# Side-chain swaps in a nanobody against an autotransporter-associated beta strand repeat protein

The target, an autotransporter-associated beta strand repeat-containing protein from Phyllobacteriaceae (possibly one domain): IVNSGTIRAGAGADAIGWLPSVTPTTGVIRLELQDGSQIFGNVVANATATTDRLRLSGTGFSILDGSIGSAGQYRNFDIFEKTGSGTWALTADNTATTNWDIQQGTLQLGNGGTSGSIIGDVVNAGTLAFNRSDVLTYGGVISGTGTVSQIGSGTTILTGANN

The starting nanobody, numbered sequentially like the target: QVQLQESGGGLVQAGGSLRLSCAASGSSFRSYNMGWYRQAPGKLRELVAAIKATGGIAYADSVKGRFTISRDNAKNTVYLQMNSLKAEDTAVYYCNALFILGYERWDYWGQGTQVTVSS

The two are predicted to dock like this:
Amino acid sequence: IVNSGTIRAGAGADAIGWLPSVTPTTGVIRLELQDGSQIFGNVVANATATTDRLRLSGTGFSILDGSIGSAGQYRNFDIFEKTGSGTWALTADNTATTNWDIQQGTLQLGNGGTSGSIIGDVVNAGTLAFNRSDVLTYGGVISGTGTVSQIGSGTTILTGANN
Amino acid sequence: QVQLQESGGGLVQAGGSLRLSCAASGSSFRSYNMGWYRQAPGKLRELVAAIKATGGIAYADSVKGRFTISRDNAKNTVYLQMNSLKAEDTAVYYCNALFILGYERWDYWGQGTQVTVSS
């Protein structure tokens, strides 16, 4: 599924996913969000599979304001990728562990405020940017050849074993 | 890389309970999907329960309602509480750790612990 438009769930329904009463055993979701993508409602991937992908792509600037993890908006994904030359700003404070593969462009934590964070490791061939106005401590391992940038007015403290 | 050591297996009567533990050594335990698999003689190894780094939990249909997987990231340990045990649960139980980053995957396996359920 590649989305650059609006997807809206009906009341009480998931926007994308398997029915809540059925646990899928074999299905795989590959979701790509491009510029202008808006999803209202939960996205529920296969809890049993380990191959469900969430990819953030496109060439412009976009905000992902839903949280990722089993209690969040984007549930049961296993593979997290940033591709394309654009920027995606994560503005939710994510408490589930997600490991990101930044292949191109910018994955930005926050958008100038006091929210937007991840827990987990990053392999970075693009840019990992911190754009917060407060103090953020990030404990994940950052590896790869890409850039780590502090662009917000606050302070970012890196405590992981970085490359 | 991570090394895994299972414990808690043994002989138990049908209807009984056991708690398996899997201690992990190495770094970044919270970033691993943890799982329990089992293999009875002459059968393929099958998933019993998994608990993902993202918090998602899955169970095989044959154990739902009877088994509970949990993890303690501070102790680098994953647990399998097995209640209402049946003879068909007899198997070697293996701990698995799976690290996913992009499309790269690394699996690590424990040595296994025998669970035997007698009638």

All structures and rankings here came from computational predictions, and no affinity was measured.

Design 1. The nanobody's CDR3 received leucine in place of Gly102 and arginine in place of Tyr103. The glycine had grazed the target's Ile79, Glu81 and Asp101, and the tyrosine had rested against Glu81. The design scored far below the start, with no reliable binding pose. Leucine may have crowded the loop, or arginine may have been a poor substitute for the ring.

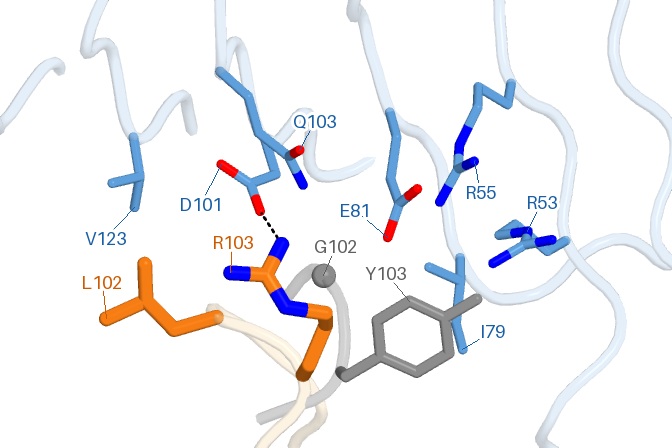
Leu102 and Arg103 near the target's Ile79, Glu81 and Asp101, with old side chains gray, new ones orange and target residues blue. Dashes in these pictures mark polar contacts in a single prediction; some don't hold up in repeat predictions, and the text doesn't count them.

Design 2. CDR2 took serine in place of Thr54 and glutamine in place of Ala58. The threonine had made a backbone hydrogen bond with the target's Ser70 and packed on Phe80, while the alanine touched Thr48. Predicted affinity fell sharply, and the nanobody could not be confidently placed. Losing threonine's methyl group or enlarging residue 58 could each have disturbed the fit.

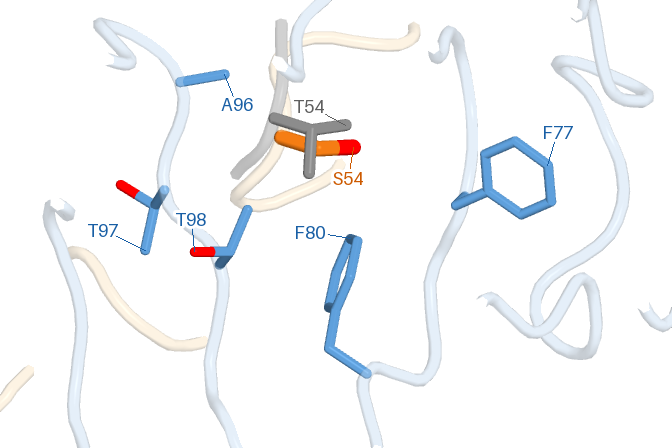
Serine in place of Thr54, near the target's Phe80 and Thr97.

Design 3. In CDR3, serine went in place of Leu98, which had contacted the target's Thr50, and isoleucine in place of Leu101, which had lain against Asn99, Trp100 and Val123. This design ranked far worse and gave no dependable pose. Removing a hydrophobic side chain at 98 seemed the harsher change, though the pair was tested together.

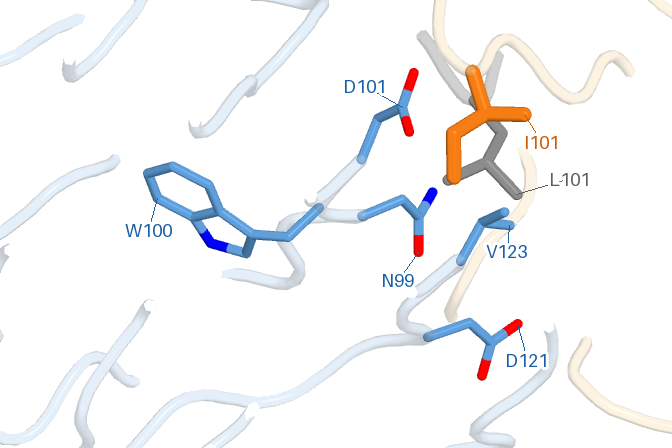
Isoleucine in place of Leu101, beside the target's Asn99, Trp100 and Val123.

Design 4. The only swap was tyrosine in place of Phe99, a CDR3 residue that had packed against the target's Asn99. It scored above the start and became the best design so far. The added hydroxyl could reach the target's Asp121, and their new hydrogen bond probably explained the gain.

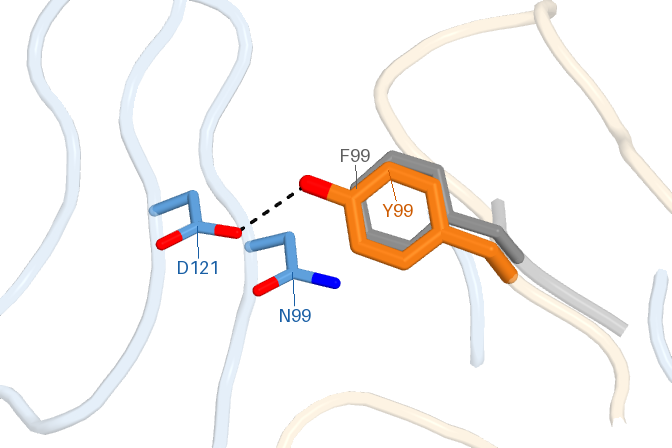
Tyrosine in place of Phe99, with the target's Asn99 and Asp121.

Design 5. CDR1 received asparagine in place of Ser31, which had only brushed the target's Thr97, Asn99, Gly120 and Asp121. Predicted affinity held about level, and the swap was not kept. Asparagine packed on Thr97 and hydrogen-bonded to Asp121, but these added contacts brought no evident benefit.

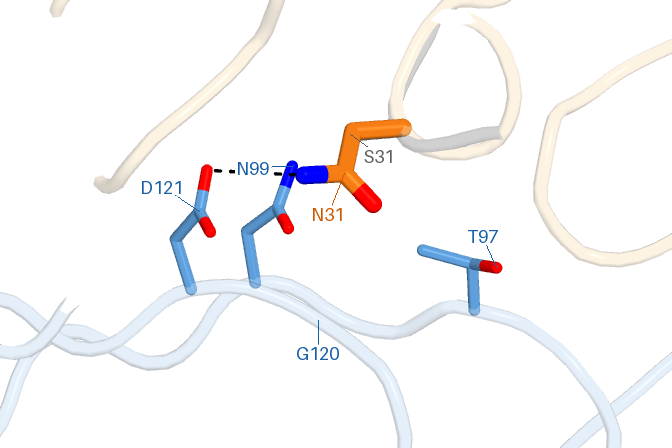
Asparagine in place of Ser31, among the target's Thr97, Asn99 and Asp121.

Design 6. This design had tryptophan in place of Tyr99 and proline in place of Ile100. The tyrosine had bonded to the target's Asp121, while the isoleucine had touched Thr50 and Asp78 and made a backbone hydrogen bond to Asn99. It ranked far worse than design 4, and its pose was uncertain. Tryptophan lacks the hydroxyl, and proline restricts the backbone and has no amide hydrogen to donate, so either could have been responsible.

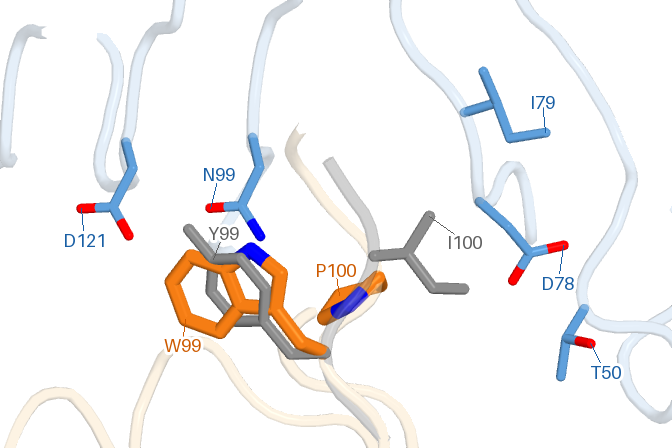
Trp99 and Pro100 overlaid on the earlier pose, near the target's Thr50, Asp78, Asn99 and Asp121.

Design 7. CDR1 took isoleucine in place of Arg30, whose backbone had bonded to the target's Thr97, and CDR3 took phenylalanine in place of Tyr99, the partner of Asp121. The result scored far below design 4. Ile30 made only glancing contact with the target's Thr97 and Ile119, and Phe99 returned to packing on Asn99. Undoing the tyrosine swap likely explained some of the drop, and the lost Thr97 bond may have added to it.

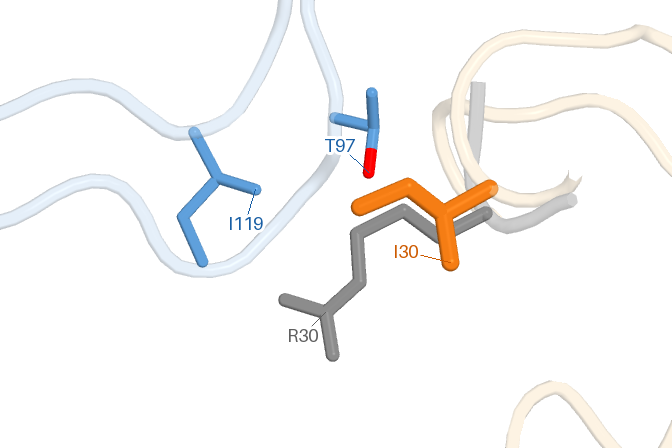
Isoleucine in place of Arg30, near the target's Thr97 and Ile119.

Design 8. Two rings were introduced, phenylalanine in place of Ser28 in CDR1 and tyrosine in place of Leu101. The serine had skimmed the target's Asp121, and the leucine had sat against Asn99, Trp100 and Val123. Predicted affinity fell steeply, and no convincing pose emerged. Tyrosine may have been too bulky for that patch, although Phe28 could also have interfered.

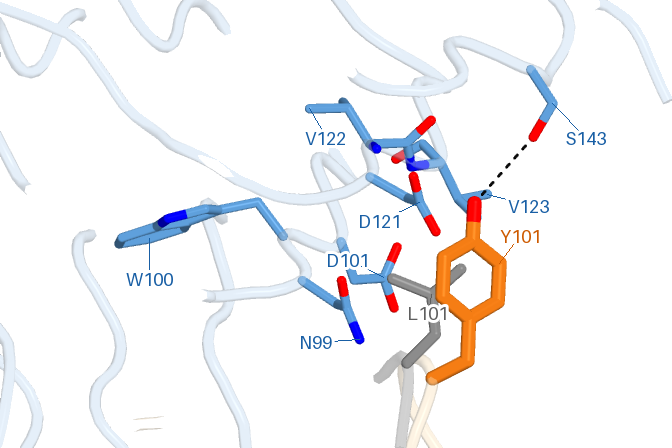
Tyrosine in place of Leu101, by the target's Asn99, Trp100 and Val123.

Design 9. Asparagine in place of Ser31 was paired with serine in place of Asn33, also in CDR1. Both old residues had made only faint contacts, Ser31 around the target's Thr97 and Asp121, and Asn33 with Thr50 and Asp78. The design ranked about even with design 4, which stayed the best so far. Asn31 engaged the target's Thr97, Asn99 and Asp121, while Ser33 had no lasting contact, suggesting that Asn33 had contributed little.

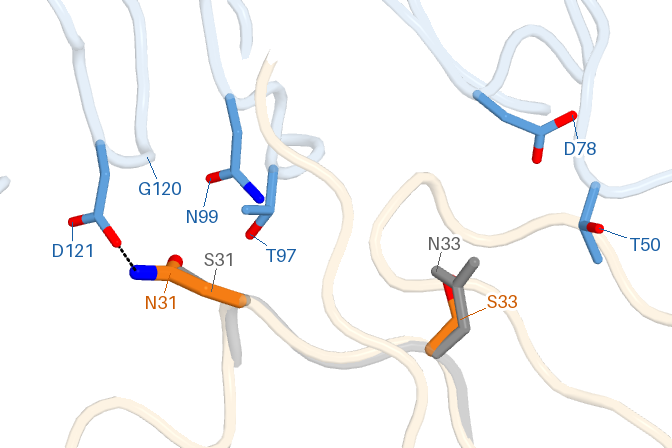
Asn31 and Ser33, with the target's Thr50, Asp78, Thr97, Asn99 and Asp121.

Design 10. CDR2 received serine in place of Ala53 and asparagine in place of Gly55. Their backbones had bonded to the target's Thr97 and Ser70 respectively, and the alanine had also packed on Thr97. Predicted affinity rose, making this the best design so far, with both swaps retained. Those contacts survived and Ser53's hydroxyl added a bond to the Thr97 backbone, while the nanobody's Arg30 lost its own bond to Thr97. The hydroxyl plausibly helped, but its effect was not separated from that of Asn55.

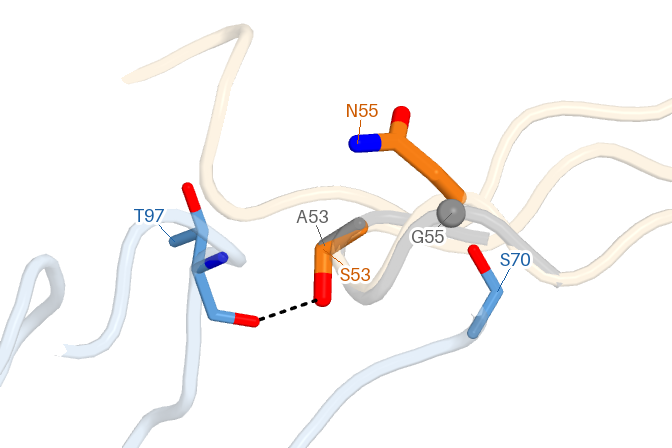
Ser53 and Asn55 beside the target's Ser70 and Thr97.

Design 11. Next came threonine in place of Ser53, which had packed against and hydrogen-bonded to the target's Thr97. The ranking hardly moved, so serine stayed. Threonine preserved those contacts, although the nanobody's Ile100 lost its packing on the target's Thr50. Either small hydroxyl side chain appeared to serve.

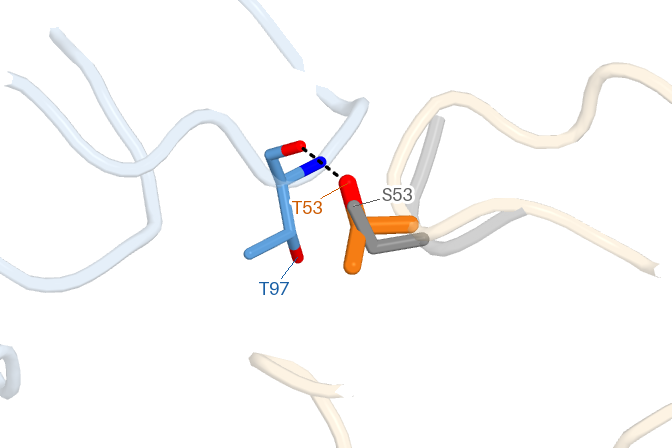
Threonine in place of Ser53, against the target's Thr97.

Design 12. The swaps were arginine in place of Ser53, the partner of the target's Thr97, and glutamine in place of Tyr103, which had lightly touched the target's Asp101. The design scored far below design 10. Arg53 gave up the side-chain bond to Thr97 for one to the backbone of the target's Asp78, and Gln103 bonded to Glu81. The nanobody's Arg30 regained its Thr97 bond but left Ile119. These exchanges did not readily explain so large a drop.

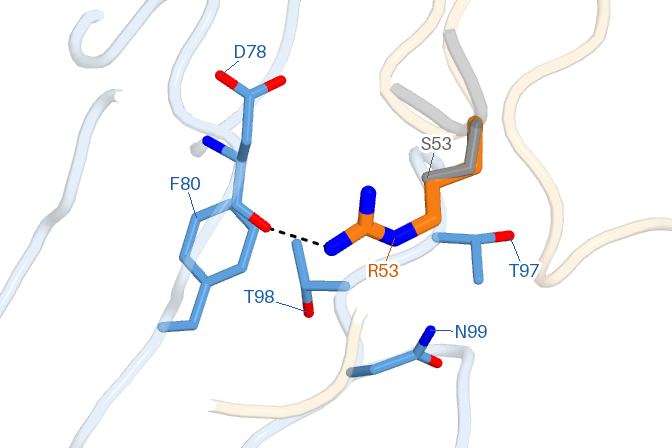
Arginine in place of Ser53, near the target's Asp78, Phe80 and Thr97.

Design 13. This design carried tyrosine in place of Asn33, which had grazed the target's Thr50 and Asp78, and leucine in place of Ile100, which had packed on Thr50 and bonded through its backbone to Asn99. It ranked worse than design 10. Tyr33 pressed against Thr50 and Asp78 and hydrogen-bonded to the latter, while Leu100 kept only the backbone bond. The ring may have intruded on space better filled by isoleucine.

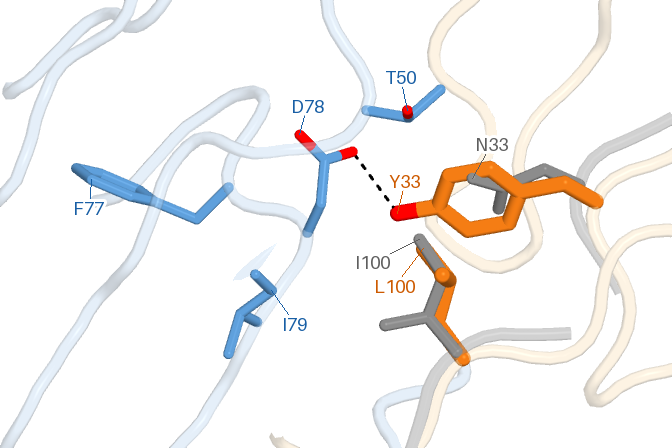
Tyr33 and Leu100 by the target's Thr50 and Asp78.

Design 14. Tyrosine went in place of Arg30, which had leaned on the target's Ile119, and serine in place of Ala58, which had touched Ala47 and Thr48. Predicted affinity fell relative to design 10. Tyr30 contacted Ile119 and Thr97, with a backbone bond to the latter, but Ser58 kept only Thr48, and the nanobody's Lys52 lost a bond to the target's Asn76 backbone. A looser CDR2 may have outweighed the added CDR1 contacts.

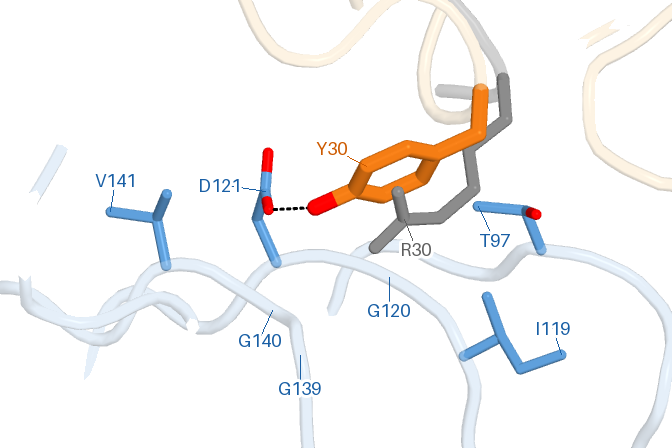
Tyrosine in place of Arg30, near the target's Thr97 and Ile119.

Design 15. Asparagine in place of Ser31 was combined with isoleucine in place of Leu101. The serine's backbone had bonded to the target's Asn99, and the leucine had packed on Asn99, Trp100 and Val123. The design scored above design 10, and both swaps were kept. Asn31 added packing on the target's Thr97 and a bond to Asp121, Ile101 extended its contacts to Asp121 and Val122, and the nanobody's Tyr99 settled against Asn99. Since Asn31 had been neutral earlier, isoleucine's differently branched shape was the likelier contributor, perhaps in concert with it. Its acceptance here also pointed to Ser98 as the problem in design 3.

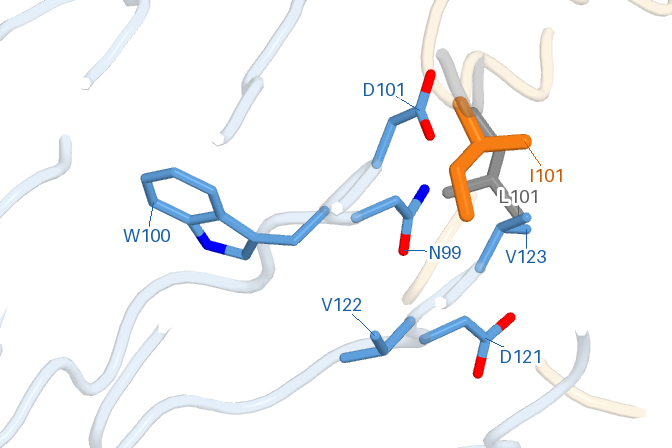
Isoleucine in place of Leu101, among the target's Asn99, Trp100, Asp121, Val122 and Val123.

Design 15 was the best overall, ranking far better than the start with a confidently predicted interface. It carried Asn31, Ser53, Asn55, Tyr99 and Ile101: QVQLQESGGGLVQAGGSLRLSCAASGSSFRNYNMGWYRQAPGKLRELVAAIKSTNGIAYADSVKGRFTISRDNAKNTVYLQMNSLKAEDTAVYYCNALYIIGYERWDYWGQGTQVTVSS

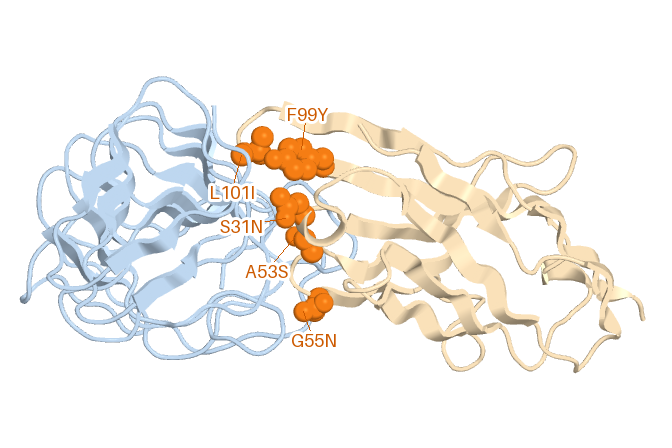
The final complex, with the target pale blue, the nanobody pale orange and the changed side chains as orange spheres.

The predictions favored a nanobody whose CDR2 and CDR3 carried most of the interface. In CDR3, that meant tyrosine at 99 to reach the target's Asp121, aliphatic residues at 98 and 100 against Thr50, and isoleucine at 101 on the patch around Trp100 and Val123. In CDR2, it meant serine or threonine at 53 for the target's Thr97, Thr54 and Asn55 along Ser70, and alanine at 58 against Ala47 and Thr48. Asn31 supplied further polar contacts from CDR1. Lys52, salt-bridged to the target's Asp78, and Arg105, bonded to Thr50, were never varied.

Designs ranked worse when they put large side chains at 33, 53, 101 or 102, proline at 100 or serine at 98, or when they replaced Arg30, Thr54, Ala58 or Tyr103. Each of those swaps came with a partner, so the individual cautions remained tentative. Overall, the predictions favored modest changes in shape and well-placed hydroxyls over added bulk.